Engineer: The starting design is an antibody Fv against the molybdopterin synthase sulfur carrier subunit from Verrucomicrobiota, with residues numbered sequentially along each chain.

Target: MKVRVELYSRLKEIVDASLLELSLPENATVKDLFEQLKARYPQMRDFEKSVLFGIGVEFVDRNHVLNDGDVVAIMPPVQGG

Starting design: VH: EVQLQQSGAELVRPGASVKLSCKASGYTFTGAYMHWVKQTPVHGLEWIGAINSGHLKTVYNQKFKGKATLTADISSTTAYMELRSLTSEDSAVYFCISWDWMYGLIYWGQGTTLTVSS VL: DIVMTQSPSSLAVSAGEKVTLSCKSSQSLQVSDVDLFALAWYQQKPGLSPTLLIYWASNRESGVPDRFTGSGSGTDFTLTITSVQAEDLAVYYCKQNLKRFTFGGGTKLEIK

Predicted starting complex, target first:
């Protein structure tokens, strides 16, 4: 299946893009998606414990099962004011 | 500066439909979510739904499915909400709001007052 | 749906007093396994649109006076105003944005 990834803030700099398309196995999770990103972009490991994921207008966790055509937002941690 | 300019007050009869508009300026409209919220004295603030101006996907509060239809016109940077089969329960102030993943619902339009009266 | 309950429904205080407004959610607003909570506070002055005060439970939006403090975690959140001023007359709403959006019923603050 294919999903799109929207990258925010410093994550755009690591990838040198704001949007990626990835191919994943059927029933892949957000965790599987992030593992593929970390394999391709090793600097993503610096955000392993702090990165947030969103689909539509909801935050999702790493166990969330992806569907074909999903757009997954990936965000670094919120910075205090 | 970000501005959301909503259409003017509406007075309509029960059973009719109305289409409210929200013109955006001061930020990149394409690819952003526009949200809509209903305000009444009885129920306070209720989220209706959102539309993405890039791929035009919509997300609705289940309560408003079948009542509200969200659309957007990228060329005019305008979002629309159509409310159908109006009743007195639809009388409210309706807001459009811009979305940001970090800040949530951050910039609110001025509101449009809808009055449904026989 | 995540239910948001605010208390009190209204209160009146003298200028200069400290107030504490409560917001409780029917389930934890923790985002994933990080120490972040998807809760915001809004101020709506009479006749105006709501404006964002606090995001992520405790971060003040730009231009918000430091007398406004958001705190709390899990299901229990508080907005504190440490020296109420006349211009703070408003209804205060909390809102979750973990799963879509649900608002609390609001707290009306009046200045005696």
């Amino acid at each position: 299946m294919k999903v799109r990834v929207e990258l925010y803030s410093r994550l755009k700099e690591i990838v040198d893009a704001s949007l990626l398309e990835l191919s994943l196995p059927e029933n892949a999770t957000v965790k599987d998606l992030f593992e593929q990103l970390k394999a391709r972009y090793p600097q993503m490991r610096d955000f392993e414990k702090s990165v947030l994921f969103g689909i539509g207008v909801e935050f999702v966790d790493r166990n969330h099962v992806l569907n074909d055509g999903d757009v997954v937002a990936i965000m670094p941690p919120v910075q205090g004011g | 500066e970000v501005q959301l300019q909503q259409s003017g007050a509406e007075l309509v009869r029960p059973g009719a439909s109305v289409k409210l508009s929200c013109k955006a300026s001061g930020y990149t409209f394409t690819g952003a979510y526009m949200h809509w919220v209903k305000q009444t004295p009885v129920h306070g603030l209720e989220w209706i739904g959102a539309i993405n101006s890039g791929h035009l996907k919509t997300v609705y509060n289940q309560k408003f499915k079948g009542k509200a239809t969200l659309t957007a016109d990228i060329s005019s940077t305008t979002a629309y909400m159509e409310l159908r089969s109006l009743t007195s329960e639809d009388s409210a102030v309706y807001f459009c709001i811009s979305w940001d993943w970090m800040y949530g619902l951050i910039y609110w339009g001025q509101g449009t007052t809808l009055t449904v009266s026989s | 749906d995540i239910v948001m309950t605010q208390s009190p429904s209204s209160l009146a205080v003298s200028a200069g007093e400290k107030v504490t407004l409560s917001c409780k959610s029917s389930q934890s607003l923790q985002v994933s396994d990080v120490d972040l909570f998807a809760l915001a506070w809004y101020q709506q002055k009479p006749g105006l649109s709501p404006t964002l005060l606090i995001y992520w439970a405790s971060n003040r939006e730009s231009g918000v006076p430091d007398r406004f403090t958001g705190s709390g975690s899990g299901t229990d959140f508080t907005l504190t105003i440490t020296s109420v001023q006349a211009e703070d007359l408003a209804v205060y709403y909390c809102k979750q944005n973990l799963k879509r959006f649900t608002f609390g019923g609001g707290t009306k603050l009046e200045i005696k």

How does it sit?

Analyst: Read every structure here as a model and every binding effect as a prediction, not a measurement. The Fv gathers around the target loop from G56 to F59. Heavy-chain W101, in CDR-H3, lies against that loop and target Y8, G54, A73 and M75. Heavy-chain Y33, H35, W47 and V59 and light-chain F101 surround target V57. Light-chain R100 forms a salt bridge with target E58, while light-chain V31, L36 and W56 cover a hydrophobic patch made of target L52, F59 and V78.

Engineer: What does heavy-chain Y33L + light-chain S32T do?

Analyst: The prediction is essentially unchanged, so the start remains the working design. In CDR-H1, leucine only grazes target G56, where tyrosine rests against G56 and V57. In CDR-L1, threonine's extra methyl group accompanies closer contact with target D61. The loss and gain may offset each other.

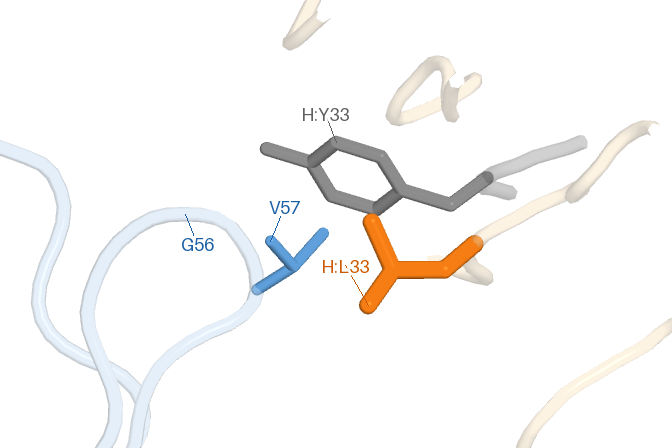
Heavy-chain Y33L beside target G56 and V57, with the old side chain gray, the new one orange and target residues blue. Here and below, any dashes link polar atoms that lie close in one sampled model; the discussion ignores those that don't recur across predictions.

Engineer: And heavy-chain H35R + W101Y?

Analyst: That ranks far worse and is dropped. The complex has no reliable placement, so new contacts cannot be read. Tyrosine offers less surface than tryptophan, and arginine brings a long, charged side chain to a position touching hydrophobic target V57. Either could be responsible.

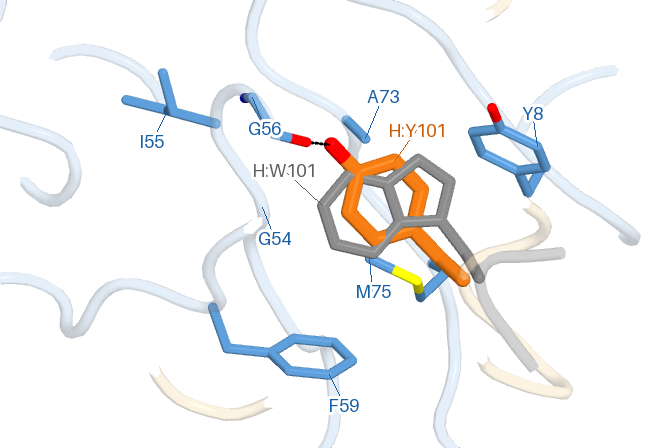
Heavy-chain W101Y with target Y8, G54, I55, G56, F59, A73 and M75.

Engineer: What about light-chain V31N + Y55R + F101Y?

Analyst: Predicted binding is weaker, and the start stays. Valine 31 sits against target F59, whereas polar asparagine merely brushes L52 and F59. Framework position 55 loses its faint contact with target V78, Q79 and G81, and the tyrosine in CDR-L3 has a looser hold on target V57 than phenylalanine. Added polarity beside hydrophobic surfaces is a plausible cost.

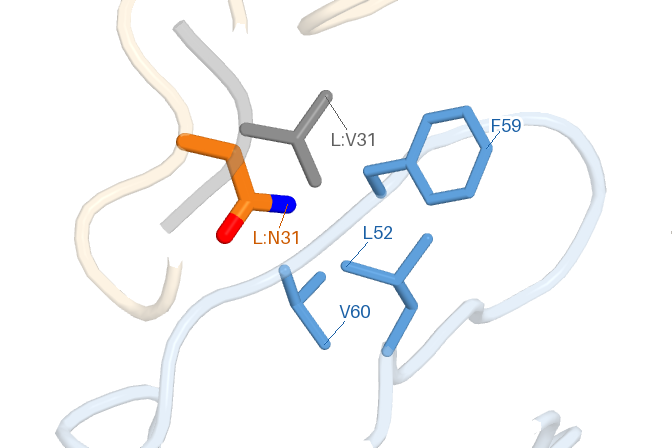
Light-chain V31N near target L52, F59 and V60.

Engineer: How does heavy-chain W101G + light-chain V34L + L36V fare?

Analyst: It comes out behind in the prediction and is set aside. Glycine replaces the broad tryptophan contact with faint touches on target E6, Y8, A73 and M75. In CDR-L1, the larger residue 34 settles against target L52, but the smaller residue 36 loosens from L52 and loses V78. Removing the indole ring is the likeliest cause, though it is not isolated.

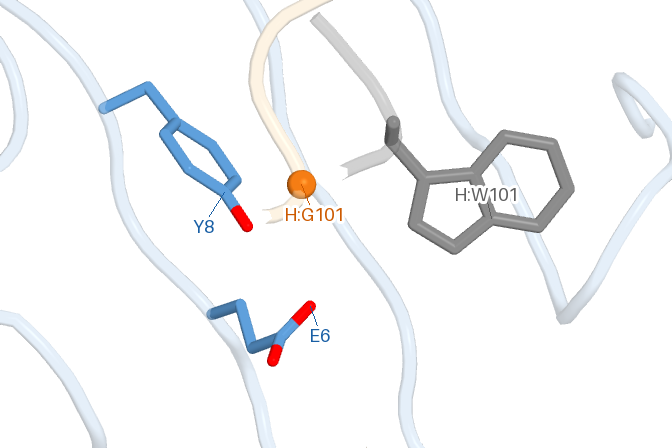
Heavy-chain W101G near target E6 and Y8, with the old binder overlaid on the new pose.

Engineer: What happens with heavy-chain Y33H + light-chain V31H?

Analyst: The modelled interaction gets weaker, so neither is kept. Heavy-chain H33 loses target V57 and only skims E6 and G56. Light-chain H31 actually adds target L52 to its F59 contact. Leucine at 33 also loses V57 in a neutral step, so contacts alone don't explain this. Histidine may be too polar for one or both sites.

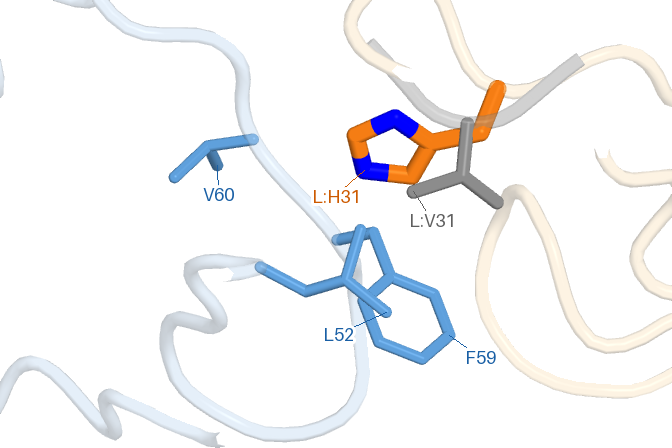
Light-chain V31H near target L52, F59 and V60.

Engineer: And heavy-chain V59S + light-chain L98G + K99I?

Analyst: Predicted binding is much weaker, with no dependable pose, and the start still stands. The substitutions remove a hydrophobic CDR-H2 contact with target V57 and alter CDR-L3 residues lying lightly against target E58 and F59. Glycine could loosen that loop, and isoleucine removes a positive charge near E58, but these are only inferences.

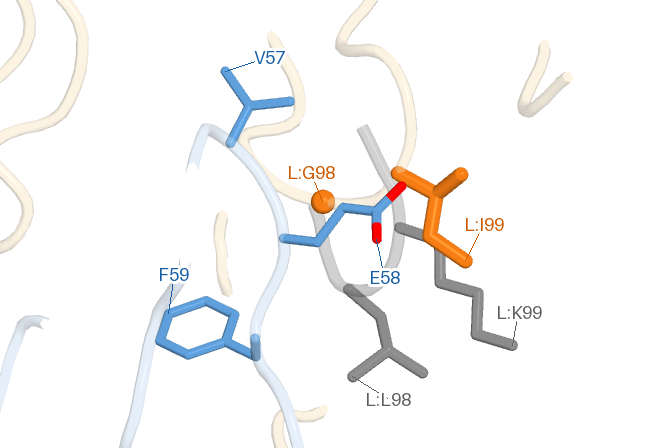
Light-chain K99I and L98G with target V57, E58 and F59.

Engineer: What does heavy-chain N52H + G54R + H55L do?

Analyst: It is expected to help, and it becomes the working design. Previously, these CDR-H2 positions offer only a faint touch from 55 to target R4. Now heavy-chain H52 hydrogen-bonds to target E6, while heavy-chain R54 hydrogen-bonds to target S18 and lies along L19. Heavy-chain L55 nestles against target R4, L19 and V71. The gain probably comes from covering this neighboring surface, with polar groups meeting polar partners and leucine meeting aliphatic ones. No substitution can be credited alone.

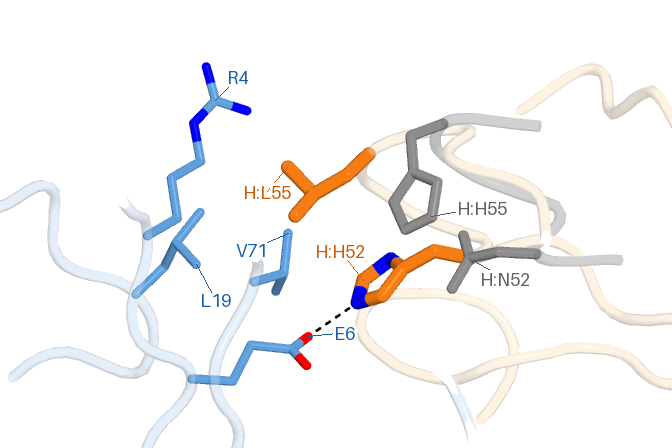
Heavy-chain H55L and N52H with target R4, E6, L19 and V71.

Engineer: On that background, what about heavy-chain Y103P + light-chain V34S?

Analyst: This comes out ahead in the prediction, and both join the working design. In CDR-H3, tyrosine 103 has no stable target contact, but with proline the backbone hydrogen-bonds to target Q79. Nearby, heavy-chain D100 gains a hydrogen bond to target Y8, and heavy-chain M102 closes against the same residue. Light-chain L98 gains contact with target F59, although light-chain W56 loses V78. Light-chain residue 34 just grazes target L52 either way. Proline may hold CDR-H3 in a useful shape, but serine could also contribute.

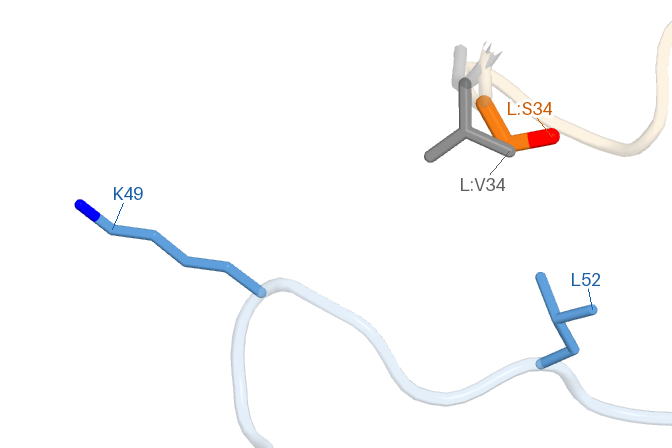
Light-chain V34S near target K49 and L52.

Engineer: How does heavy-chain G31N + S53L compare?

Analyst: It ranks about level, so the working design holds. In CDR-H1, asparagine keeps the backbone hydrogen bond to target Y8, adds contact with E6 and Y8, and hydrogen-bonds to the target S18 backbone. Position 53 in CDR-H2 stays out of steady contact. The extra contacts bring no evident predicted benefit.

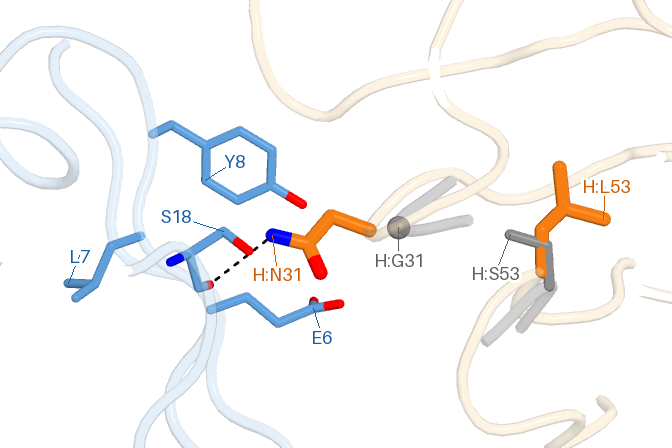
Heavy-chain G31N and S53L with target E6, L7, Y8 and S18.

Engineer: And heavy-chain I106D + light-chain R100L?

Analyst: Predicted binding hardly moves, and neither is adopted. Heavy-chain position 106 in CDR-H3 has no lasting target contact before or after. Light-chain L100 gives up the salt bridge to target E58 and the packing against V57, yet still touches E58 and keeps the backbone hydrogen bond with V57. The salt bridge may be worth little, as is common when water competes for the charges.

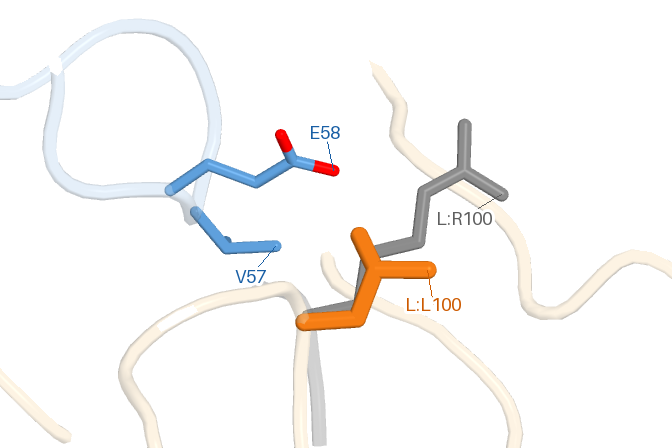
Light-chain R100L beside target V57 and E58.

Engineer: What about heavy-chain D100E + light-chain K99Y?

Analyst: The pair is expected to hurt and is left out. Heavy-chain D100 touches and hydrogen-bonds to target Y8, while glutamate, one methylene longer, loses both interactions. That suggests reach matters here. Light-chain Y99 still lies against target E58, but lacks lysine's complementary charge, which could also count.

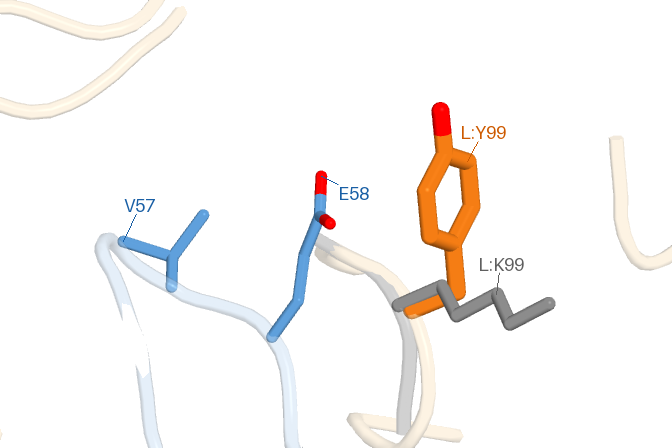
Light-chain K99Y beside target V57 and E58.

Engineer: What comes of heavy-chain W101M + light-chain W56F?

Analyst: It ranks worse, so both tryptophans stay. Methionine keeps much of the site but loses target Y8, G56 and A73. Hydrogen bonds also vanish from heavy-chain G31 and D100 to target Y8, and from heavy-chain Y33 to the target G56 backbone. In CDR-L2, phenylalanine preserves the contacts with target L52 and F59. Suspicion therefore falls on position 101, where a flexible chain may support its neighbors less well than a broad, rigid ring.

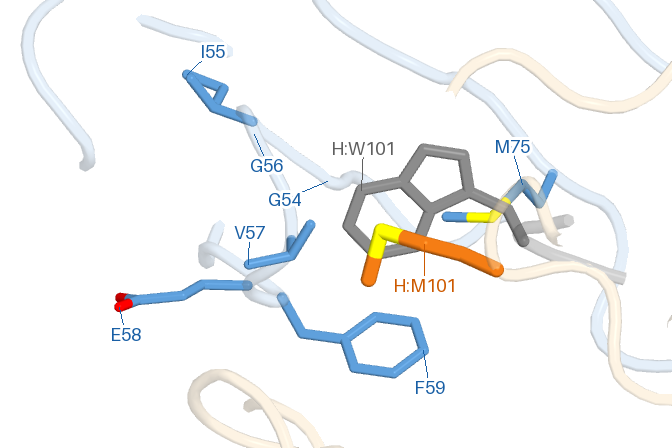
Heavy-chain W101M with target G54 through F59 and M75.

Engineer: And heavy-chain G31N + I106D + light-chain R100L together?

Analyst: The prediction shows no real change, nor does the working design. This time heavy-chain N31 has no steady contact, so its earlier interactions look fragile. Heavy-chain D106 again makes none. Light-chain L100 touches target E58 but loses the salt bridge and both interactions with V57, and light-chain K99 slips off E58. The contacts don't explain why these losses are tolerated.

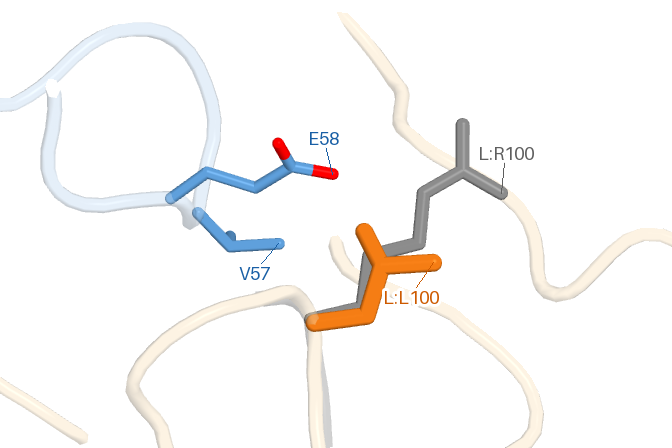
Light-chain R100L with target V57 and E58.

Engineer: How about heavy-chain L105I + light-chain N97L + K99S?

Analyst: The modelled interaction weakens, and nothing carries forward. Heavy-chain position 105 in CDR-H3 remains without steady contact. In CDR-L3, L97 only brushes target V57 and F59, much as asparagine brushes F59, and S99 gains a hydrogen bond to target E58. However, heavy-chain Y33 loses its hold on target G56's backbone and on V57. Subtle loop shifts or the missing lysine charge may outweigh the new bond.

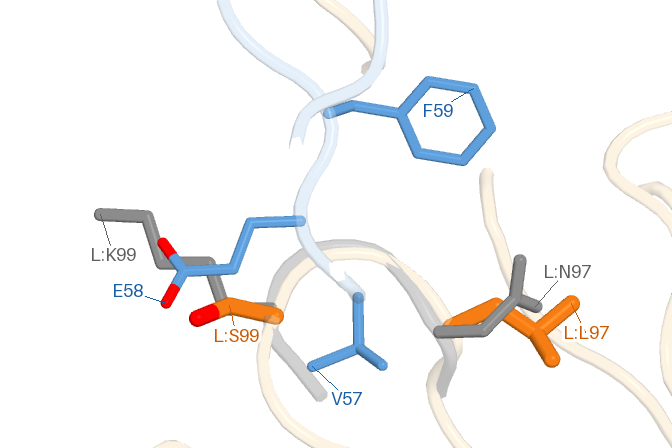
Light-chain K99S and N97L with target V57, E58 and F59.

Engineer: What does heavy-chain F29S + G31N + light-chain R100L do?

Analyst: It finishes roughly even in the prediction and is not taken up. Heavy-chain position 29 in CDR-H1 has no steady target contact either way. Heavy-chain N31 trades the backbone hydrogen bond to target Y8 for one to the S18 backbone, plus contact with E6 and Y8. Light-chain L100 again retains only its contact with target E58.

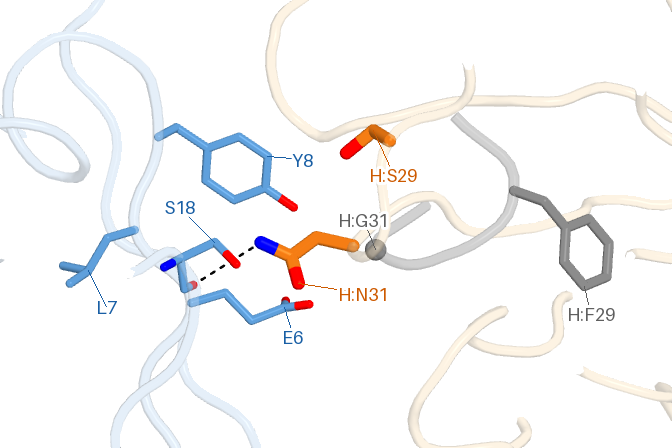
Heavy-chain G31N and F29S with target E6, L7, Y8 and S18.

Engineer: Which design is best overall?

Analyst: The one carrying heavy-chain N52H + G54R + H55L + Y103P + light-chain V34S. It ranks far better than the start, with moderate confidence in its predicted interface.

Final design: VH: EVQLQQSGAELVRPGASVKLSCKASGYTFTGAYMHWVKQTPVHGLEWIGAIHSRLLKTVYNQKFKGKATLTADISSTTAYMELRSLTSEDSAVYFCISWDWMPGLIYWGQGTTLTVSS VL: DIVMTQSPSSLAVSAGEKVTLSCKSSQSLQVSDSDLFALAWYQQKPGLSPTLLIYWASNRESGVPDRFTGSGSGTDFTLTITSVQAEDLAVYYCKQNLKRFTFGGGTKLEIK

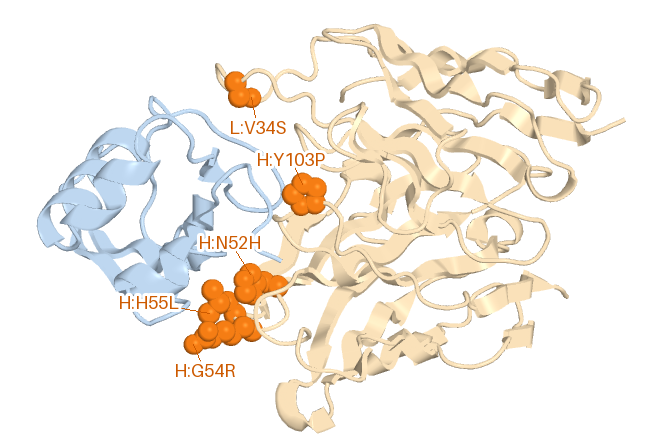
The whole final complex, with the target pale blue, the binder pale orange and side chains that differ from the start as orange spheres.

Engineer: So what does this target want from a binder?

Analyst: The predictions favor a large aromatic side chain at heavy-chain 101, with tryptophan spanning target Y8, the G56 to F59 loop, A73 and M75. Around it, they favor keeping heavy-chain Y33, H35, W47 and V59 against target V57, and hydrophobic light-chain V31 and W56 against target L52 and F59.

They also favor extending the interface. In CDR-H2, that means hydrogen-bonding side chains at heavy-chain 52 and 54 for target E6 and S18, and leucine at 55 for target L19 and V71. In CDR-H3, it means a short aspartate at 100 for target Y8 and proline at 103 beside target Q79, the latter arriving together with light-chain S34.

Near target E58, light-chain R100 appears replaceable by leucine, whereas every step replacing light-chain K99 ranks worse. Avoid shrinking heavy-chain W101, lengthening heavy-chain D100, or adding polarity against target V57 and F59. Because substitutions always come in groups, each single-position preference remains an inference.